# A nanobody along a strand of an EthD family reductase

An arginine sits partway along a β-strand of this target, an EthD family reductase. It offers a partner a charged tip, a long hydrocarbon stem and a backbone able to form hydrogen bonds. The nanobody variants compared here met that strand and a neighboring helix. Every structure and binding outcome below came from a prediction model, and none was measured.

Target sequence: MFKAMIMLTRRDDLTHEQFAHWWLQEHAPMARELPDVRRIVFNLVEQTPDAPCDGITELWFDSREEFDAAYATEIGKNVAADSLAHLTSRLRLFVDEQSVA

Starting nanobody: QVQLQESGGGLVQAGGSLRLSCAASGRTFSIFAMGWYRQAPGKEREFVATIDWGGSTSYADSVKGRFTISRDNAKNTVYLQMNSLKPEDTAVYYCAAEEEYTSPGGGYQNVDRIYWGQGTQVTVSS

A model of the two together, with the target as the first chain:
Amino acid sequence: MFKAMIMLTRRDDLTHEQFAHWWLQEHAPMARELPDVRRIVFNLVEQTPDAPCDGITELWFDSREEFDAAYATEIGKNVAADSLAHLTSRLRLFVDEQSVA
Amino acid sequence: QVQLQESGGGLVQAGGSLRLSCAASGRTFSIFAMGWYRQAPGKEREFVATIDWGGSTSYADSVKGRFTISRDNAKNTVYLQMNSLKPEDTAVYYCAAEEEYTSPGGGYQNVDRIYWGQGTQVTVSS
């Protein structure tokens, strides 16, 4: 199982509420259509003065190759473009998930 | 930091043409792509076109065949040639630059910073 985590920081002209509405109501349905994605979780980050980002996406695929292939499709390119249109920053981390409990 | 300055917007009749320019200045060495987005009143900002430093381009379906993105690497400038303009193309057009860099080692990271210009108005009259 391959896992990616994406930290999202909203565009300066968006409020947290505007970001949350777009992300959960408009973007999530698009992301759900990514080919071969196994699981998607959207984590809306608690709004505090020192919060490092506004949202964290978790994506599970069978492999890195399937992750790359999904984003190379027309659907995947549209998902990425929609995301960029609402952000000032996006950090992607590829992780080795370890269950502890 | 990266600053983006758009120019070339204005009023044009349907079927006409405009050419937008976006000049990037500041710390531009890690910018790997630049592009254009647009926002009509009451709508979300939407993708129009991008070009990367390798010259690979991508376009929104609504503008394919009518709009062409190009760049001048010596000037850190991208252009959007807009032909066969329609009233539906009326919007504020924003230049965007995407910065990417990779931290080597065990904590490998790609950091995408997106810089936005202030926008230029394009109005297409019927």

Residues are numbered sequentially along each chain, without an antibody numbering scheme. The target's arginine is R90, on the strand running from T88 to F94. In the starting model, the nanobody's framework residues Y37, F47 and W116 rested on the target helix carrying A81 and A85, while its CDR3 loop reached the beginning of the strand. Each trial made a substitution in the best design so far, called the baseline, and was judged against it.

## CDR3 and the target strand

The first trial made D112→W in CDR3, where the aspartate only grazed the target's T88 and S89. Placed in the baseline, it shifted predicted binding unfavorably, and the starting design was retained. The tryptophan lay against target R90 and R92 and formed a backbone hydrogen bond with R90. Elsewhere, binder D61 no longer sat near the like-charged target E74. These changes look helpful, so the contacts do not explain the result, though the bulky ring may have been awkward to accommodate.

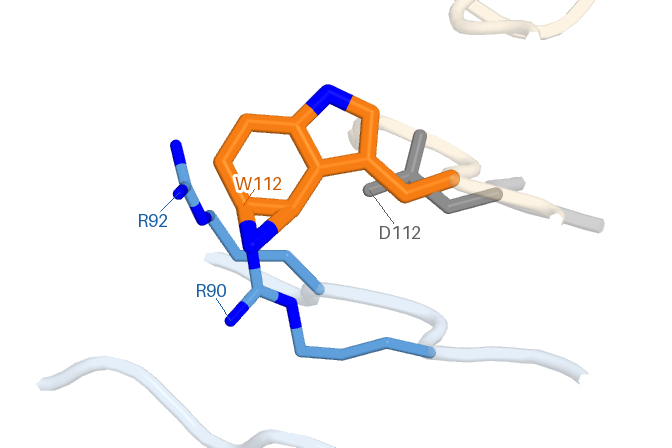
Binder D112→W beside target R90 and R92, with the old side chain in gray, the new one in orange and target residues in blue. Dashes in these pictures mark polar contacts in a single prediction; the discussion ignores those that don't recur across predictions.

Next came Q109→Y, at a CDR3 glutamine in faint contact with target L91 and R92. The variant's predicted affinity increased, and it became the baseline. The tyrosine settled against target L91 and L93, and the neighboring binder residue Y108 gained a backbone hydrogen bond with target F94. A larger, less polar side chain probably suited the leucines and helped align the loop with the strand.

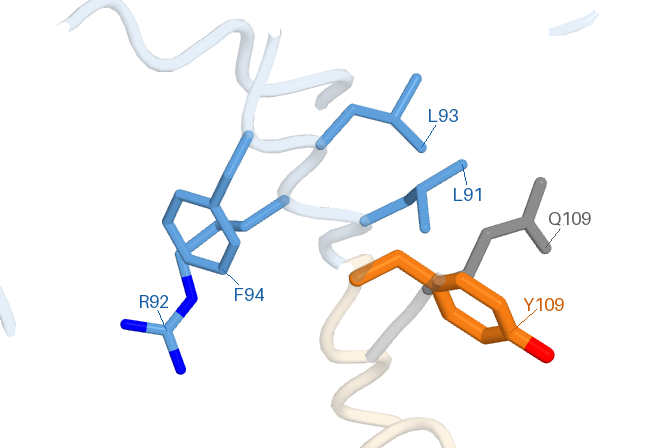
Binder Q109→Y with target L91, R92, L93 and F94.

## The ends of CDR3, near target L84

E98→Q removed a negative charge near the beginning of CDR3, where the glutamate just brushed target L84. The model said this strengthened the interface, and the substitution was carried forward. The glutamine made the same marginal contact, so packing offers no explanation. One possibility is that a neutral amide was easier than a carboxylate to shield from water as the proteins met.

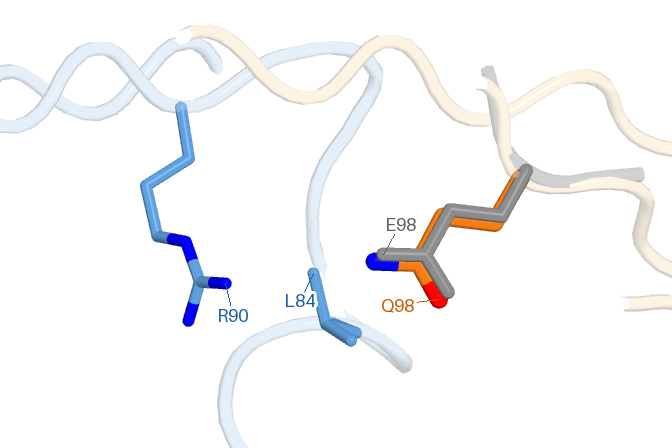
Binder E98→Q with target L84 and R90.

At the loop's other end, I114→T replaced an isoleucine that nestled against target L84, L87 and T88 and paired its backbone with T88. All told, the variant was predicted to bind far more weakly, and it was set aside. The model could not place this binder with confidence, leaving no reliable new contacts to describe. Threonine keeps isoleucine's branching but brings a hydroxyl, which was probably a poor match for the leucines.

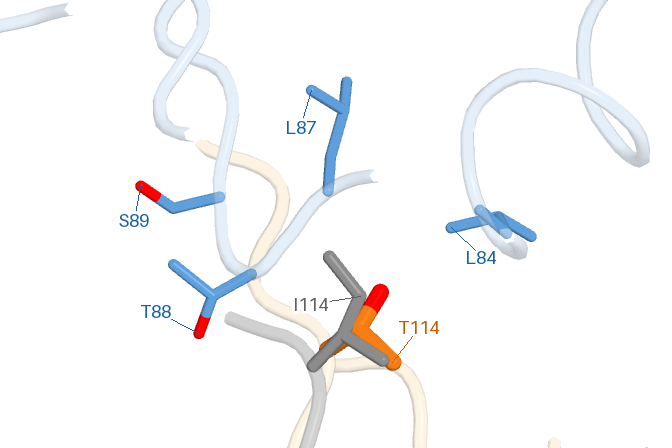
Binder I114→T with target L84, L87, T88 and S89.

I114→V shortened the same isoleucine by a carbon. With this change, the model suggested, binding would probably be about the same, so I114 stayed. Valine preserved the packing and backbone bond at target T88 but gave up L84 and L87. Because valine and threonine are so alike in shape, the comparison points to polarity as threonine's problem.

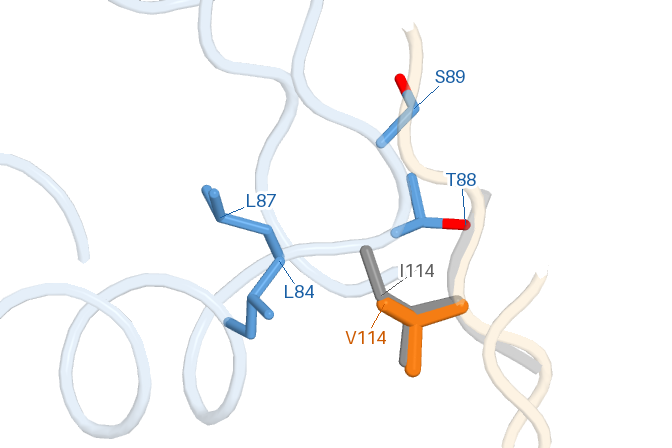
Binder I114→V with target L84, L87, T88 and S89.

I114→L kept the size of that side chain and moved its branch point. It left the nanobody a roughly equal binder in the prediction, and the baseline was unchanged. Leucine also lost target L84 and L87 while remaining packed against and hydrogen-bonded to T88. Hydrophobic character seemed to matter more here than exact shape.

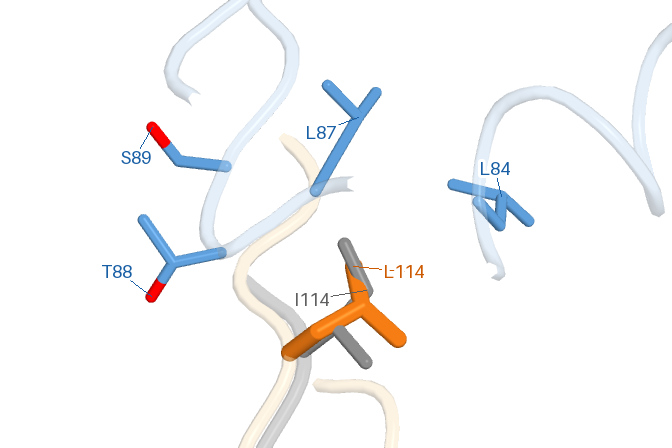
Binder I114→L with target L84, L87, T88 and S89.

## The middle of CDR3, from target R64 to R90

G107→Y put a ring on a CDR3 glycine whose backbone was hydrogen-bonded to target R64. Introduced into the baseline, it left predicted binding about where it was and was not adopted. The tyrosine only skimmed target R64 and F94, the hydrogen bond disappeared, and binder Y109 came away from target L91. Neither lost contact appeared essential.

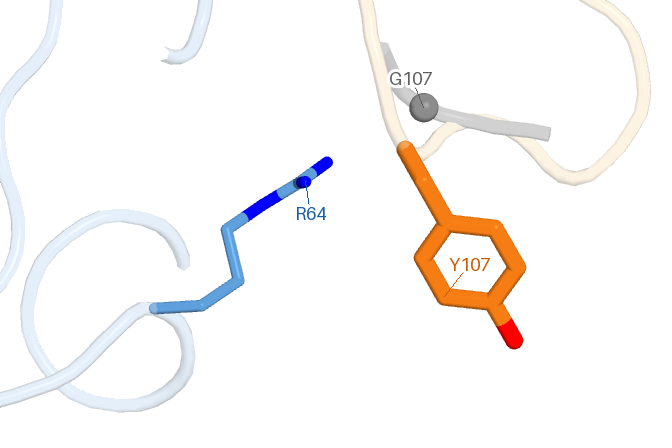
Binder G107→Y with target R64.

D112→I revisited a position whose surroundings had changed. In the current baseline, the aspartate lay against target R90, paired with its backbone and formed salt bridges with R90 and R92. The variant's computed affinity increased, making it the new baseline. Isoleucine gave up the salt bridges, kept the backbone bond and packed against both L84 and R90. Binder N110 also traded a hydrogen bond and packing at target R92 for a hydrogen bond to R90. Exposed salt bridges often contribute little, and a strand-favoring hydrophobic residue against the leucine and the arginine's stem was plausibly worth more.

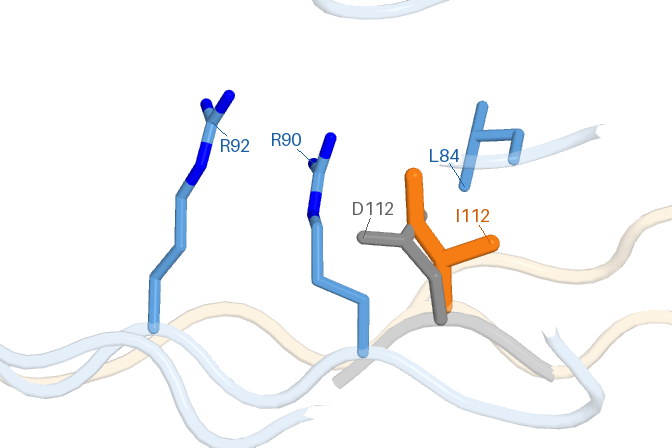
Binder D112→I with target L84, R90 and R92.

Y108→T replaced the CDR3 tyrosine whose backbone paired with target F94. According to the model, this weakened the interface greatly, so Y108 remained. Threonine touched target R92 and F94, but the pairing with F94 was gone and the loop's contacts were rearranged. Binder N110 lost its hydrogen bond to R90 and its backbone pairing with R92, instead touching L91 and bonding differently to R92's backbone. Binder V111 took over from I112 against target L84. The aromatic ring may have helped hold the loop in register with the strand.

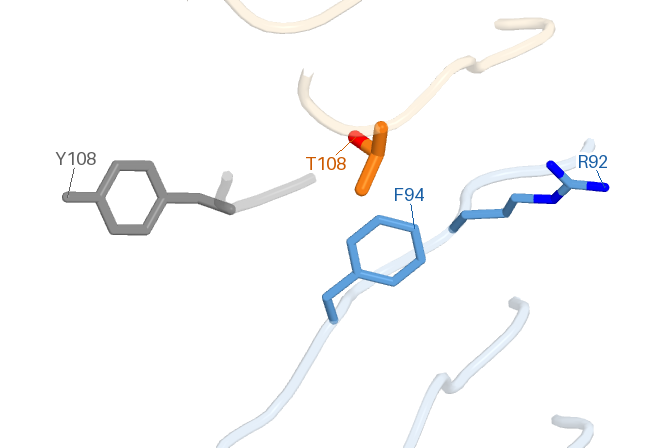
Binder Y108→T with target R92 and F94, the old binder laid onto the new pose.

V111→I enlarged a CDR3 valine that scarcely reached target R90 and L91. Overall, the variant was predicted to bind much as before, and valine was kept. Isoleucine did make fuller contact with L91, but the extra packing apparently added little.

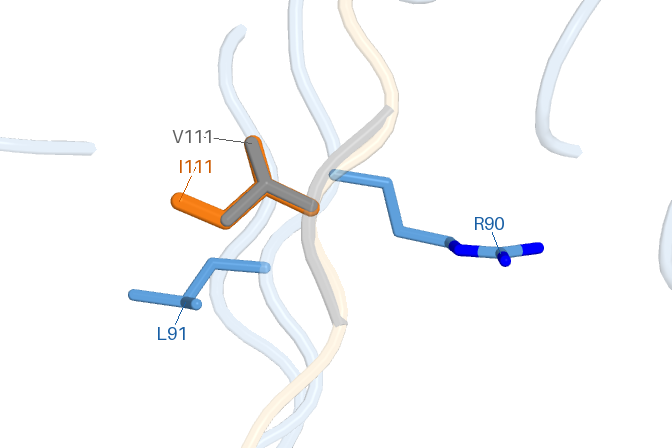
Binder V111→I with target R90 and L91.

G107→E added a negative charge at a glycine that, in this baseline, only brushed target R64 and F94. Were it made, binding would be expected to stay essentially untouched, so the baseline stood. Glutamate remained just as peripheral and formed no salt bridge with R64. Having an opposite charge nearby did not seem to be enough.

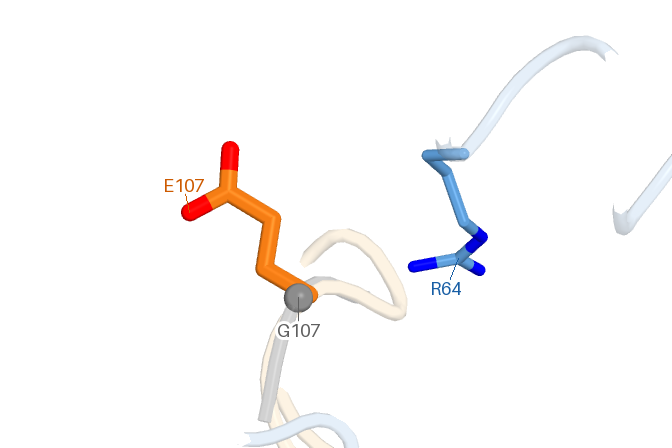
Binder G107→E with target R64.

## Side chains facing target L84 through F94

I112→Q put a polar amide in place of the isoleucine resting on target L84 and R90. This left the nanobody a much weaker binder in the model, and I112 was retained. Glutamine still touched L84 and kept the backbone pairing, but its packing against R90 gave way to a hydrogen bond, while binder N110 lost its own bond to that arginine. A flexible, polar side chain was probably a poor substitute for a stiff hydrophobic one, although the contacts hardly account for the size of the drop.

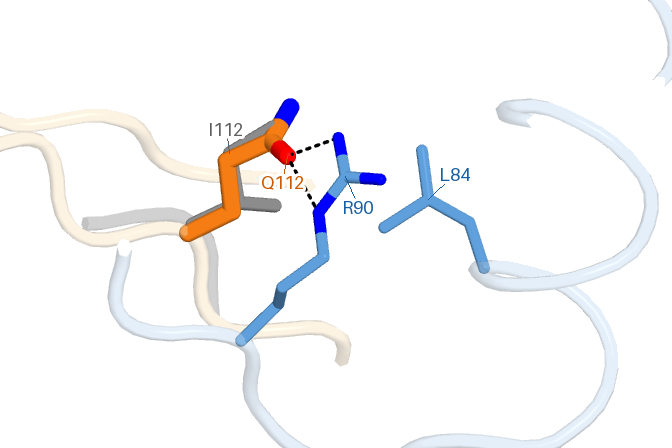
Binder I112→Q with target L84 and R90.

Y109→M exchanged the tyrosine, by now leaning on target L93 alone, for a flexible nonpolar chain. In the baseline, it left computed binding roughly unmoved and was not carried forward. Methionine reached both L91 and L93. Taken with the original glutamine, this suggests that the position needed hydrophobic surface but not necessarily a ring.

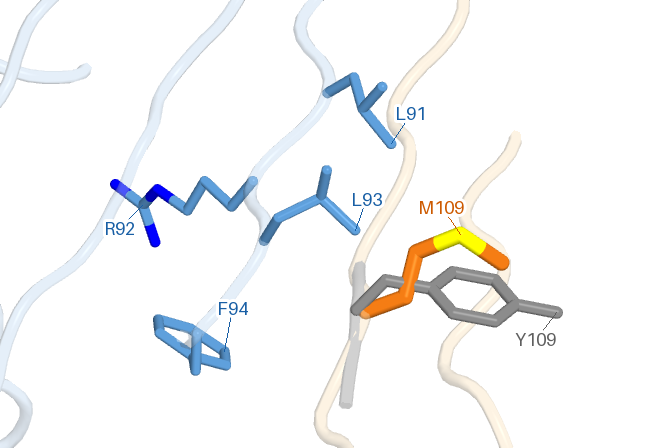
Binder Y109→M with target L91, R92, L93 and F94.

I112→S placed a small hydroxyl-bearing residue where isoleucine spanned target L84 and R90. The variant's modelled affinity decreased, and the baseline held. Serine kept the backbone pairing and both touched and hydrogen-bonded R90, but it did not reach L84. As with glutamine, binder N110 lost its bond to R90. The new polar contact seemingly could not repay that loss and the missing hydrophobic cover.

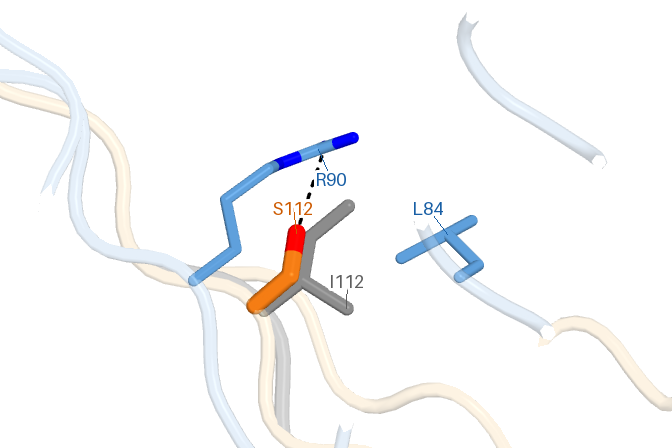
Binder I112→S with target L84 and R90.

Y108→F removed only the hydroxyl from the tyrosine paired with target F94. The model found the interface about as strong as before, and tyrosine stayed. Phenylalanine preserved the backbone hydrogen bond that threonine had lost, supporting the idea that the ring mattered and its hydroxyl was dispensable.

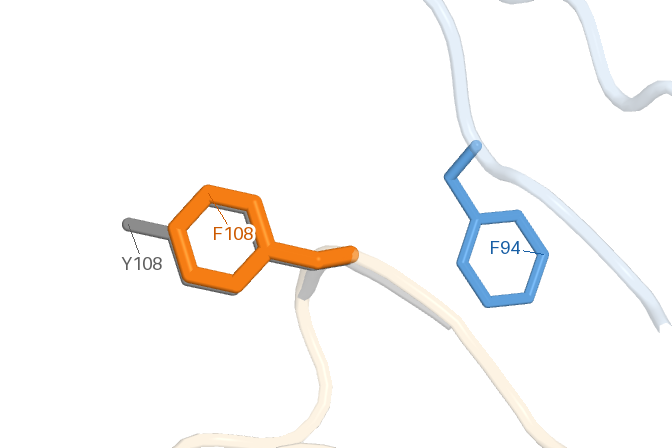
Binder Y108→F with target F94.

I112→L swapped the isoleucine against target L84 and R90 for its isomer. On balance, the variant was predicted to bind more weakly, and it was dropped. Leucine retained the L84 contact and the backbone bond but no longer packed against R90. Hydrophobicity alone therefore seemed insufficient. Isoleucine branches at the β-carbon, next to the backbone, which may have favored an extended chain while bringing it against both target residues. No other residue tried here had that branch.

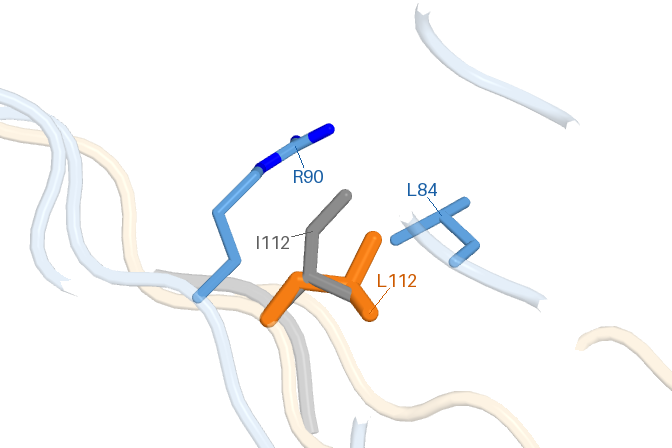
Binder I112→L with target L84 and R90.

## The glycines near target R64

G106→K added a long, positive side chain to a CDR3 glycine whose backbone was hydrogen-bonded to target R64. The prediction was that binding would be largely unaffected, and glycine was kept. Lysine lost the bond and made only glancing contact with R64, while in the framework, binder E44 came to rest against target E26. The bond to R64 appeared to contribute little.

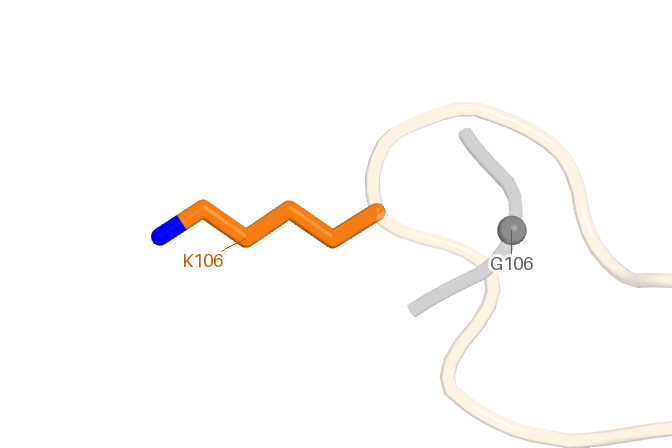
Binder G106→K with the old binder laid onto the new pose and no target residue close enough to draw.

G106→Q put a neutral amide at the same R64-bonded glycine. It left the nanobody an about equally good predicted binder, with no change of baseline. Glutamine hardly met target R64, but the backbone of binder G107 picked up a hydrogen bond to it. This stretch of loop seemed able to approach the arginine in more than one way.

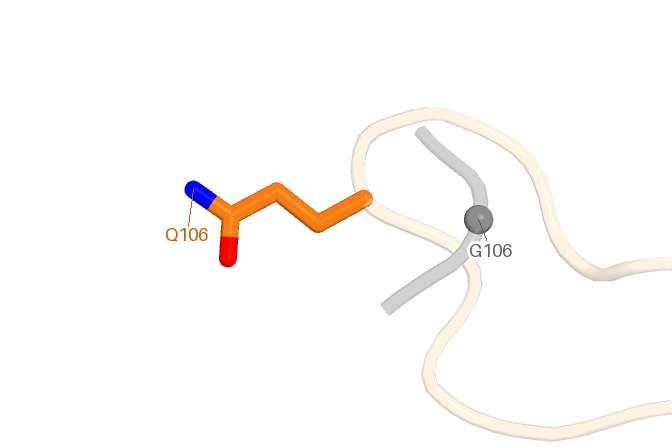
Binder G106→Q with no target residue close enough to draw.

G107→R brought a positive charge to the glycine lying at the fringe of target R64 and F94. Added to the baseline, it left predicted binding near its previous level and was not kept. The new arginine made the same slight contacts. With aromatic, acidic and basic residues all tolerated, side chains at this position probably lay mostly outside the interface.

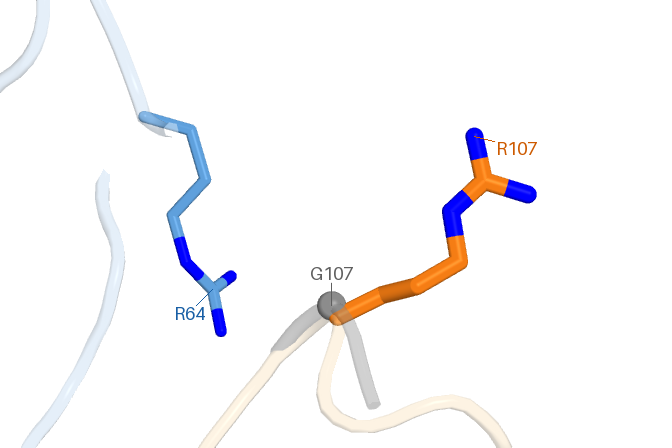
Binder G107→R with target R64.

## The whole interface

The best design overall carried E98→Q + Q109→Y + D112→I. Its predicted binding was far better than that of the start, and its interface was modelled with confidence.

Final nanobody: QVQLQESGGGLVQAGGSLRLSCAASGRTFSIFAMGWYRQAPGKEREFVATIDWGGSTSYADSVKGRFTISRDNAKNTVYLQMNSLKPEDTAVYYCAAQEEYTSPGGGYYNVIRIYWGQGTQVTVSS

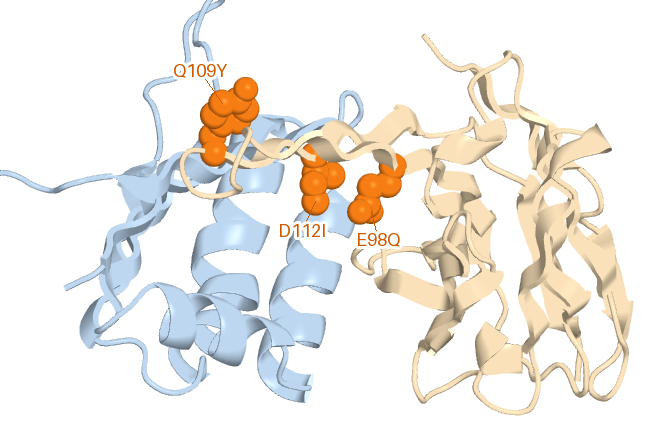
The final complex, with the target in pale blue, the binder in pale orange and the side chains that differ from the start as orange spheres.

The predictions favored a CDR3 running alongside the target strand, with binder Y108, N110, I112 and I114 pairing backbone to backbone with target F94, R92, R90 and T88, respectively. The framework covered the adjoining surface. Binder Y37 and F47 met target A85 and A81, W116 lay against R11 and A85 and bonded to the backbone of L87, E44 touched W22 and hydrogen-bonded to H86, and R45 formed a salt bridge with D13. Neither these framework residues nor N110 were varied, so their preferences remain unknown.

For a binder to this site, the predictions favor an aromatic ring at 108, a sizable hydrophobic residue such as tyrosine or methionine at 109, isoleucine at 112, and isoleucine, valine or leucine at 114. They prefer glutamine to glutamate at 98, accept valine or isoleucine at 111, and show little preference among the residues tried at 106 and 107. They argue most strongly against threonine at 108 or 114 and glutamine at 112, and also against aspartate, serine, leucine or tryptophan at 112. Opposite target R90, they favor a paired backbone and a well-fitted hydrophobic side chain over a complementary charge.